# Designing a nanobody for a charged sheet

The target, a bacterial DUF2188 domain-containing protein, posed a problem of mixed chemistry. Its strands displayed aromatic and hydrophobic side chains among arginines, a lysine and a glutamine, with aspartates in the adjoining loops. A binder had to cover the nonpolar patches while leaving the nearby charges with partners or access to water.

Target sequence: MPYEVYLYSIPKVSDDGKQSIPGPDSKRQEFASVDQARSFVNENKDKYDRIVLMESGGDGQKVVERYVDGNQA

Starting nanobody sequence: QVQLQESGGGLVQAGGSLRLSCAASGTIYSINEMGWYRQAPGKEREFVAAIENSGRTYYADSVKGRFTISRDNAKNTVYLQMNSLKPEDTAVYYCAVEGRRSPGGPSYFYWGQGTQVTVSS

In silico complex, binder last:
């Protein structure tokens, strides 16, 4: 059963307030197993502001894990 | 069963504005987040904006300062105000809702069918 991970970042404002600091481009990736998806999340949780890991299929996609600002939420 | 109905898409010239709406209906115990994603031809679906139950908002870098997300909790409706539209904003826009079907149960992500936004130069 496929798993999907959405990763996205939120632009930051520099310490002096004069610049917008972009984060990495948002991305989506599919995985064949939850273990592969979790490994990918762990490699990226410090780089992205939000991460959602979901199961595909059925009515709605079940949320397996969710990270906000590097912390599981 | 949860249904999401997007509206407000269409054709607009660059520099113009559109407002998307998405109403959630069906059996939802609680909503944690509502948001918008988009998919252009030949590209993967990408995040645009989200608003949490708390009111905290998130925006993709490419739309920050031009798009504003808001919600009406009484109507379970999320809005996306899109200003200063550019041809690269052309995509099918999907509403997304994360919520629980029951107390103590798992969360689910639900997707709408999409609404086309086309920005001509």
């Amino acid at each position: 059963m496929p798993y999907e991970v959405y990763l996205y970042s939120i632009p930051k404002v520099s310490d002096d307030g004069k610049q917008s600091i972009p984060g990495p481009d948002s991305k989506r990736q599919e995985f064949a197993s939850v273990d592969q998806a979790r490994s990918f999340v762990n490699e990226n949780k410090d780089k992205y502001d939000r991460i959602v890991l979901m199961e595909s299929g059925g009515d709605g996609q079940k949320v397996v894990e969710r990270y906000v600002d590097g912390n599981q939420a | 069963q949860v249904q999401l109905q997007e509206s407000g898409g269409g054709l607009v010239q660059a520099g113009g504005s559109l407002r998307l709406s998405c109403a959630a209906s069906g059996t939802i115990y609680s909503i944690n987040e509502m948001g918008w994603y988009r998919q252009a031809p030949g590209k993967e679906r990408e995040f645009v904006a989200a608003i949490e139950n708390s009111g905290r908002t998130y925006y993709a870098d490419s739309v920050k300062g031009r798009f504003t997300i808001s919600r009406d909790n009484a109507k379970n409706t999320v809005y996306l105000q899109m200003n200063s539209l550019k041809p690269e904003d052309t995509a099918v826009y999907y509403c997304a809702v994360e919520g629980r079907r029951s107390p103590g149960g798992p969360s689910y992500f639900y997707w709408g069918q999409g609404t086309q936004v086309t920005v001509s130069s």

All structures and binding effects described here came from computation, not from measurement. Residues are numbered sequentially along each chain, without an antibody numbering scheme.

In the starting model, the binder's CDR3 formed backbone hydrogen bonds with target Gln61 and Val63, while framework aromatics covered target Tyr6 and Tyr8. Binder Glu33, Glu52 and Glu98 faced target Arg50 and Arg66. A script chose the replacements, and each mutant was made from and compared with the best design so far, the incumbent.

## The CDR loops along the sheet

The first mutant changed binder arginine 56 to serine and tyrosine 108 to phenylalanine, with a neutral predicted influence on binding. Arg56 had only grazed target Asp69, and serine made no lasting contact. Phe108 lay against target Gln61 and Lys62 just as tyrosine had, suggesting that this packing did not need the hydroxyl. Elsewhere, binder Arg45 reached target Tyr6, while Glu33 and Glu52 lost their salt bridges to target Arg50. The starting design remained the incumbent.

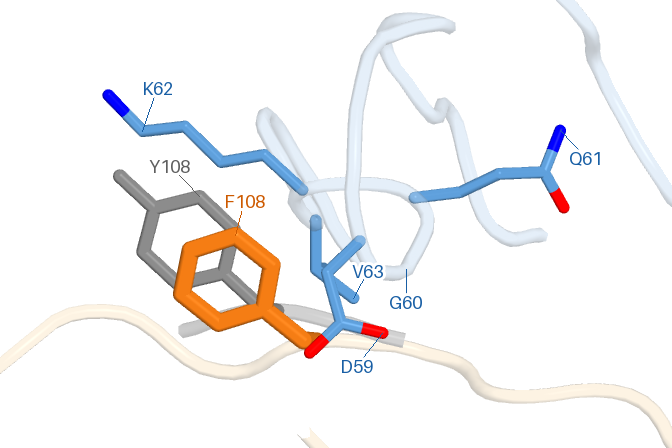
Tyrosine 108 to phenylalanine beside target Gln61 and Lys62, with the old side chain in gray, the new one in orange and target residues in blue. The close-ups each come from a single predicted structure, whose polar contacts are dashed; the text counts only contacts that most of the models share.

According to the calculations, changing tyrosine 58 to asparagine and tyrosine 110 to arginine appeared to compromise binding. In CDR2, Tyr58 had rested on target Ile10 and Arg50, and in CDR3, Tyr110 had covered target Asp59 and Gly60. The mutant could not be placed reliably and was set aside. Losing two broad rings may have cost too much packing, although their shares could not be separated.

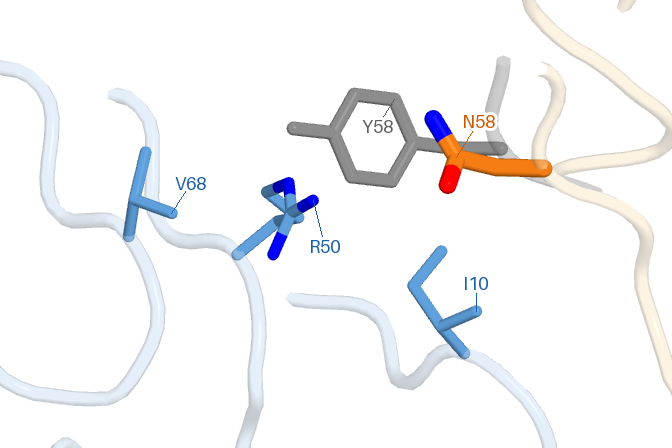
Tyrosine 58 to asparagine, with target Ile10, Arg50 and Val68.

With asparagine 32 changed to tyrosine and phenylalanine 109 to methionine, predicted binding was maintained. In CDR1, Tyr32 leaned on target Arg66, which asparagine had scarcely reached. Met109 kept the packing against target Met54 and the backbone hydrogen bond to Gln61, but gave up Val52. Binder Tyr110 also slipped off target Asp59 and Gly60, and binder Asp61 approached the like-charged target Asp25. Gains and losses may have balanced, and the incumbent stayed.

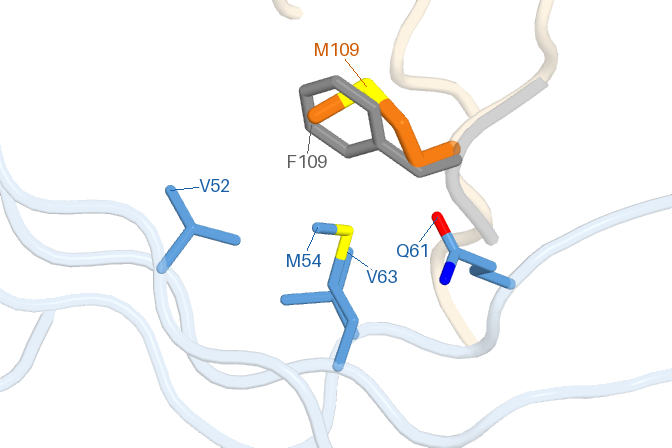
Phenylalanine 109 to methionine among target Val52, Met54, Gln61 and Val63.

Changing asparagine 32 to aspartate and glycine 99 to valine had a neutral influence on modelled binding. Asp32 formed no persistent contact, despite the nearby positive charge of target Arg66, and CDR3 position 99 made none with either side chain. Target Asp59 gained hydrogen bonds from binder Tyr110 and the Gln1 backbone but lost packing from Arg101. Neither replacement was retained.

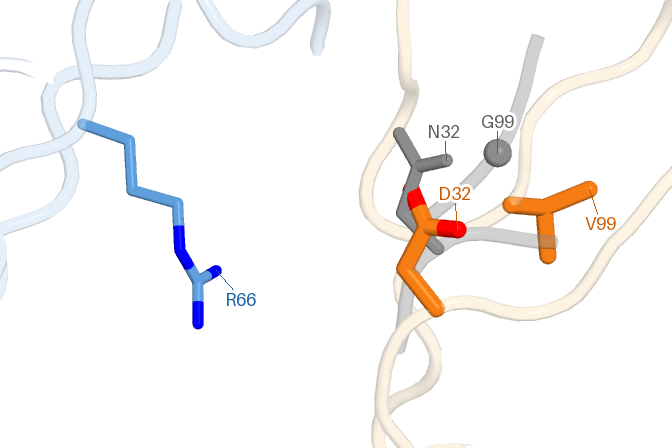
Asparagine 32 to aspartate and glycine 99 to valine, shown with target Arg66.

## Packing at binder positions 58, 108 and 109

In the calculations, tyrosine 58 to valine together with tyrosine 108 to serine appeared to weaken binding. The original rings had covered target Ile10 and Arg50 at one site and Gln61 and Lys62 at the other. No dependable bound arrangement emerged for the mutant, which was discarded. The shorter side chains perhaps could not reach these surfaces, though either replacement might have been responsible.

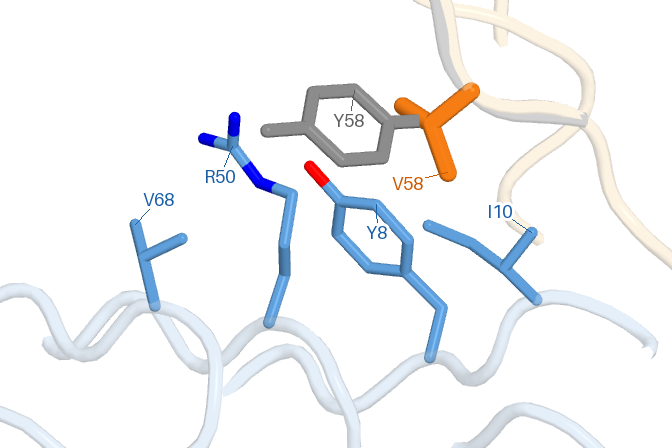
Tyrosine 58 to valine, overlaid on the incumbent's pose near target Tyr8, Ile10, Arg50 and Val68.

With arginine 56 changed to lysine and tyrosine 108 to valine, expected binding was reduced. The mutant's position on the target was uncertain, and the incumbent stood. Lysine preserved the charge of a residue that had hardly met target Asp69, so suspicion fell mainly on position 108. A flat ring can lie along the methylene groups of target Gln61 and Lys62 in a way that a short, branched valine probably cannot.

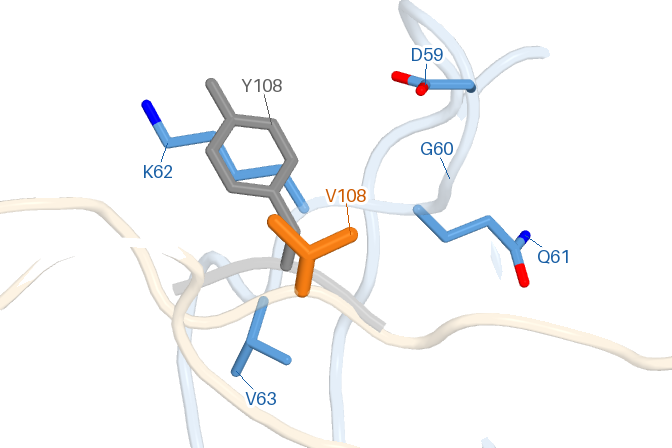
Tyrosine 108 to valine beside the target segment from Asp59 to Val63.

The single replacement of tyrosine 58 with phenylalanine had a neutral predicted influence on binding. The ring still met target Ile10 but no longer Arg50, and binder Arg101 lost its packing against target Asp59. The hydroxyl at position 58 therefore seemed dispensable, but removing it earned no change of incumbent.

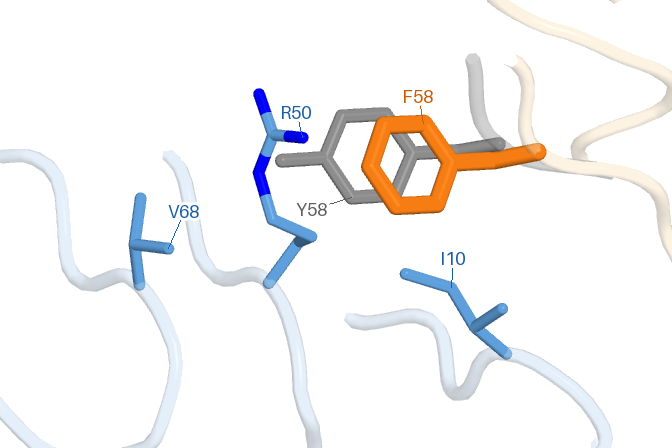
Tyrosine 58 to phenylalanine, with target Ile10, Arg50 and Val68.

By the calculations, tyrosine 58 to isoleucine combined with phenylalanine 109 to methionine appeared to boost binding. Ile58 retained target Ile10 and Arg50 and added Tyr8, while Met109 again held Met54 and the Gln61 backbone without Val52. The gain came although binder Glu33 lost its salt bridge to target Arg50 and binder Asp61 drew near target Asp25.

Since Met109 had appeared in a neutral mutant, Ile58 was the likelier contributor, but it was never tested alone. Its branched shape, one carbon longer than valine, may have suited this patch. Both replacements passed into the new incumbent.

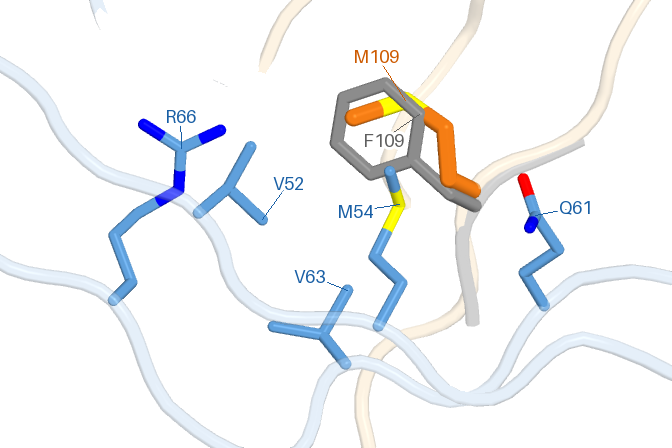
Phenylalanine 109 to methionine, with target Val52, Met54, Gln61, Val63 and Arg66.

## Around the target's Arg50 and Arg66

With glutamate 98 changed to tryptophan and serine 107 to asparagine, predicted binding was sharply reduced. Both CDR3 residues had packed against target Val63. Glu98 had also formed a salt bridge with Arg66, and Ser107 a backbone hydrogen bond with Val63. The mutant gave no trustworthy complex and was dropped. Tryptophan removed a complementary charge and added bulk, a plausible cause, though asparagine may also have fitted poorly.

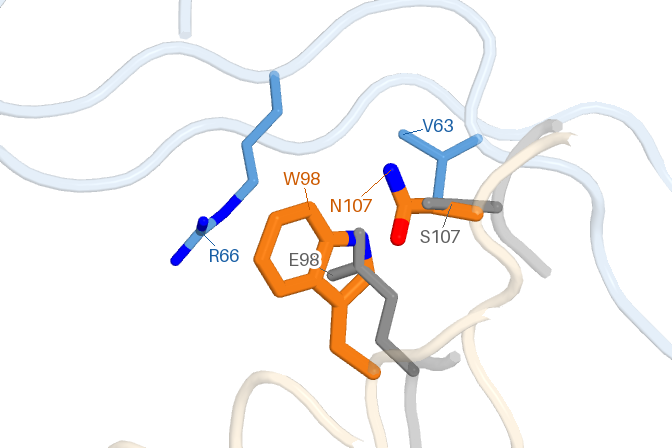
Serine 107 to asparagine and glutamate 98 to tryptophan near target Val63 and Arg66.

Changing glutamate 52 to arginine and methionine 109 to leucine strongly disfavored binding in the model. Glu52 in CDR2 had paired with target Arg50, so its replacement put a positive charge where a negative one had been welcome. Leucine might also have followed target Met54 less easily than flexible methionine. Without a reliable structure, repulsion remained only the simplest explanation, and the incumbent was kept.

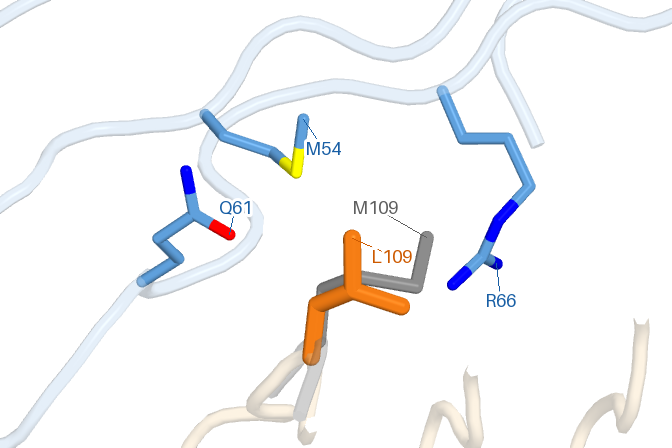
Methionine 109 to leucine, with target Met54, Gln61 and Arg66.

In the calculations, glutamate 33 to phenylalanine with tyrosine 108 to histidine appeared to compromise binding severely. In the incumbent, Glu33 of CDR1 had hydrogen-bonded to target Tyr8 and formed a salt bridge with Arg66, neither of which a phenylalanine side chain could do. Histidine offered target Gln61 and Lys62 a smaller, more polar ring. Either change could have mattered, but the mutant was not placed with confidence, and neither was kept.

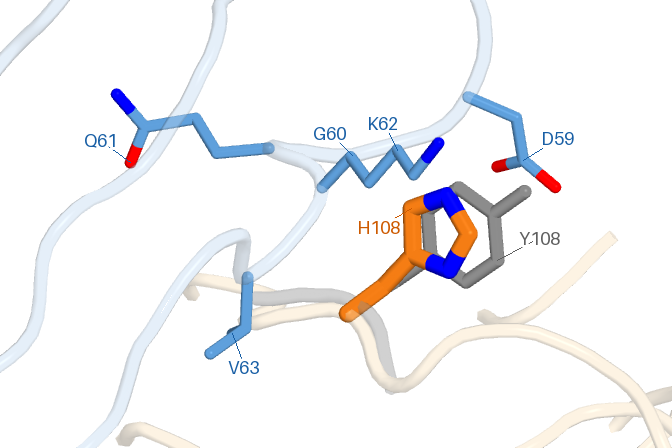
Tyrosine 108 to histidine beside target Gln61, Lys62 and their neighbors.

## The CDR2 rim and the CDR3 strand

With tyrosine 59 changed to valine, predicted binding was enhanced. This CDR2 tyrosine had only brushed target Ser9 and Pro11, and valine brushed Pro11 alone. The gain belonged to this single replacement, yet the contacts did not explain it. Val59 joined the incumbent.

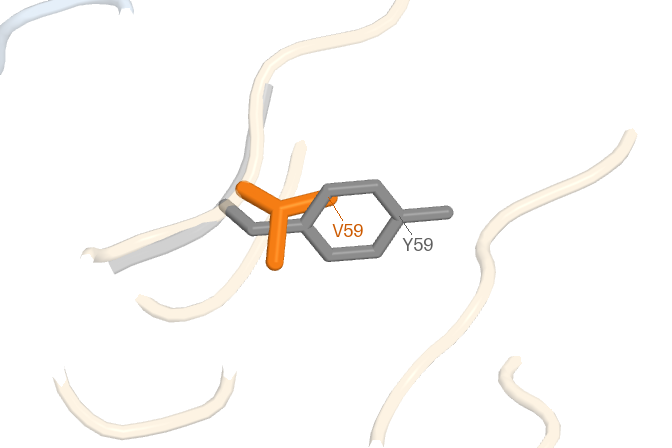
Tyrosine 59 to valine, with no target residue close enough to be drawn.

Changing glycine 99 to valine and tyrosine 108 to phenylalanine favored binding in the model. Position 99 still had no stable target contact, and Phe108 covered target Gln61 and Lys62 as before. The differences lay elsewhere. Binder Arg101 gained a salt bridge to target Asp59, Ile58 shifted from target Ile10 to Ser9, and Arg56 also left Ile10. Binder Asp61 exchanged a hydrogen bond to the target Gly23 backbone for one between its own backbone and target Asp25.

Each replacement had appeared earlier in a neutral mutant, so the benefit may have depended on their pairing or on the altered background. Both were carried forward.

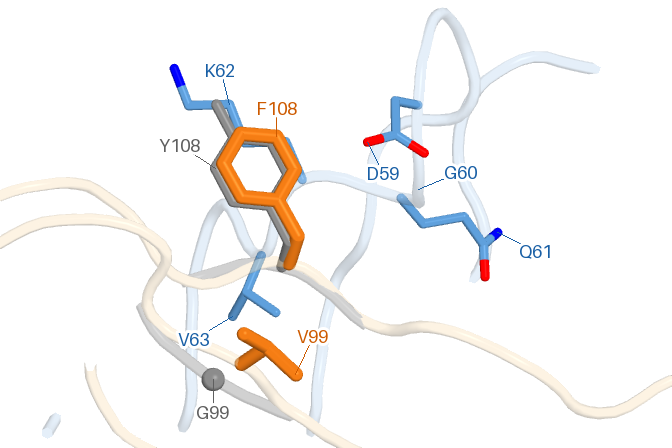
Tyrosine 108 to phenylalanine and glycine 99 to valine, shown with target Asp59 to Val63.

According to the model, proline 106 to methionine with serine 107 to glutamate appeared to weaken binding greatly. Yet Met106 still rested on target Lys62, and Glu107 kept both the packing and the backbone hydrogen bond with Val63. Binder Ile58 moved from target Ser9 back to Ile10, while binder Asp61 met target Pro22 and lost its bond to Asp25. These shifts hardly accounted for so large a fall. Removing proline may have loosened CDR3, and the incumbent was retained.

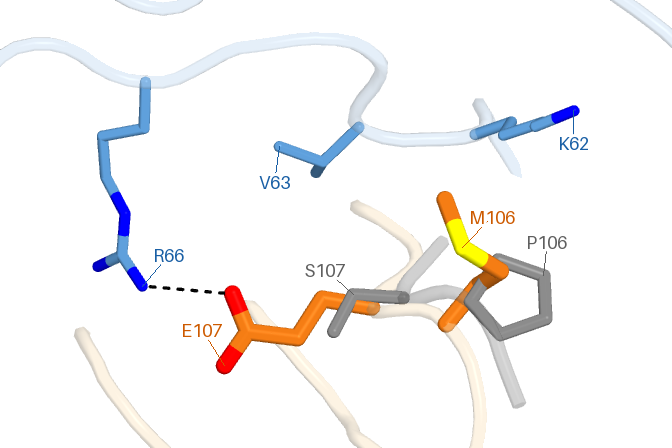
Serine 107 to glutamate and proline 106 to methionine, with target Lys62, Val63 and Arg66.

With isoleucine 58 and phenylalanine 108 both returned to tyrosine, expected binding was greatly reduced. Tyr108 kept the same partners, whereas Tyr58 traded target Tyr8 and Ser9 for Ile10 and added a hydrogen bond to Arg50. Binder Glu33 regained its salt bridge to target Arg50, and binder Asp61 moved from target Asp25 to Pro11. The new polar contacts evidently did not compensate, which supported keeping Ile58 and Phe108 without distinguishing their contributions.

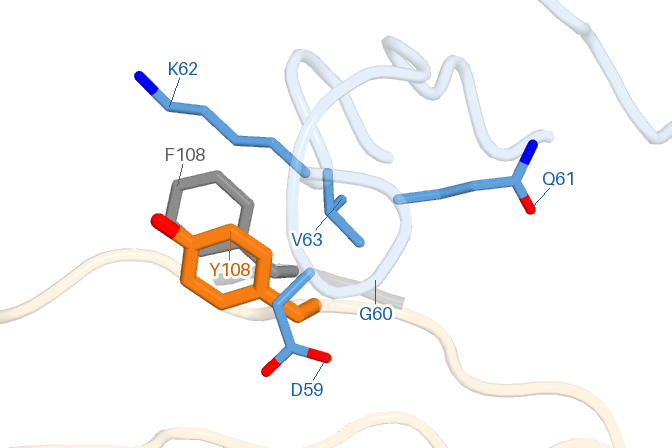
Phenylalanine 108 to tyrosine beside target Gln61, Lys62 and Val63.

Changing proline 106 to valine and phenylalanine 108 to glycine strongly disfavored predicted binding. Both residues had covered target Lys62, and Phe108 had covered Gln61 too. No convincing complex was obtained, and the mutant was rejected. Losing the aromatic surface while making the backbone more flexible could have undermined the pairing of CDR3 with the target strand.

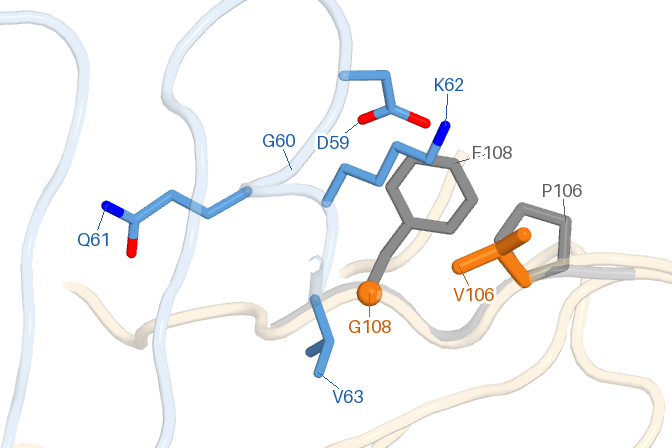
Phenylalanine 108 to glycine and proline 106 to valine, overlaid on the incumbent's pose beside target Asp59 to Val63.

## The assembled interface

The best design overall carried tyrosine 58 to isoleucine, tyrosine 59 to valine, glycine 99 to valine, tyrosine 108 to phenylalanine and phenylalanine 109 to methionine. It was predicted to bind far better than the starting design, although confidence in its modelled interface was only moderate.

Final nanobody sequence: QVQLQESGGGLVQAGGSLRLSCAASGTIYSINEMGWYRQAPGKEREFVAAIENSGRTIVADSVKGRFTISRDNAKNTVYLQMNSLKPEDTAVYYCAVEVRRSPGGPSFMYWGQGTQVTVSS

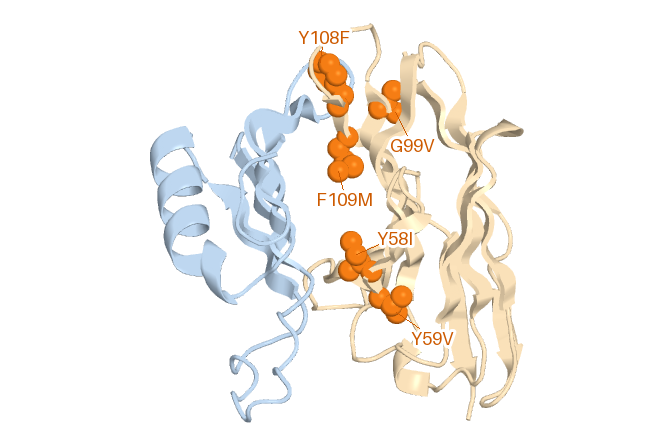
The final complex, with the target in pale blue, the binder in pale orange and the side chains that differ from the start as orange spheres.

The predictions favored a CDR3 whose backbone paired with target Val63 and Gln61 through binder positions 107 and 109. They favored proline at 106, serine at 107, a six-membered aromatic ring at 108 and methionine at 109, over target Met54. Isoleucine suited position 58, against target Tyr8, Ser9 and Arg50, and valine was preferred at 59 for reasons that remained unclear. Binder Tyr37, Phe47 and Trp111 covered the target's Tyr6 and Tyr8, though they were never varied.

Around this packing, the models favored keeping binder Glu52 opposite target Arg50, Glu33 and Glu98 opposite Arg66, and Arg101 and Tyr110 beside Asp59. Most of the warnings came from paired replacements and were therefore provisional. The changes to avoid were removing or reversing those acidic charges, putting asparagine or valine at 58, giving up Pro106, and replacing the ring at 108 with histidine or a small side chain.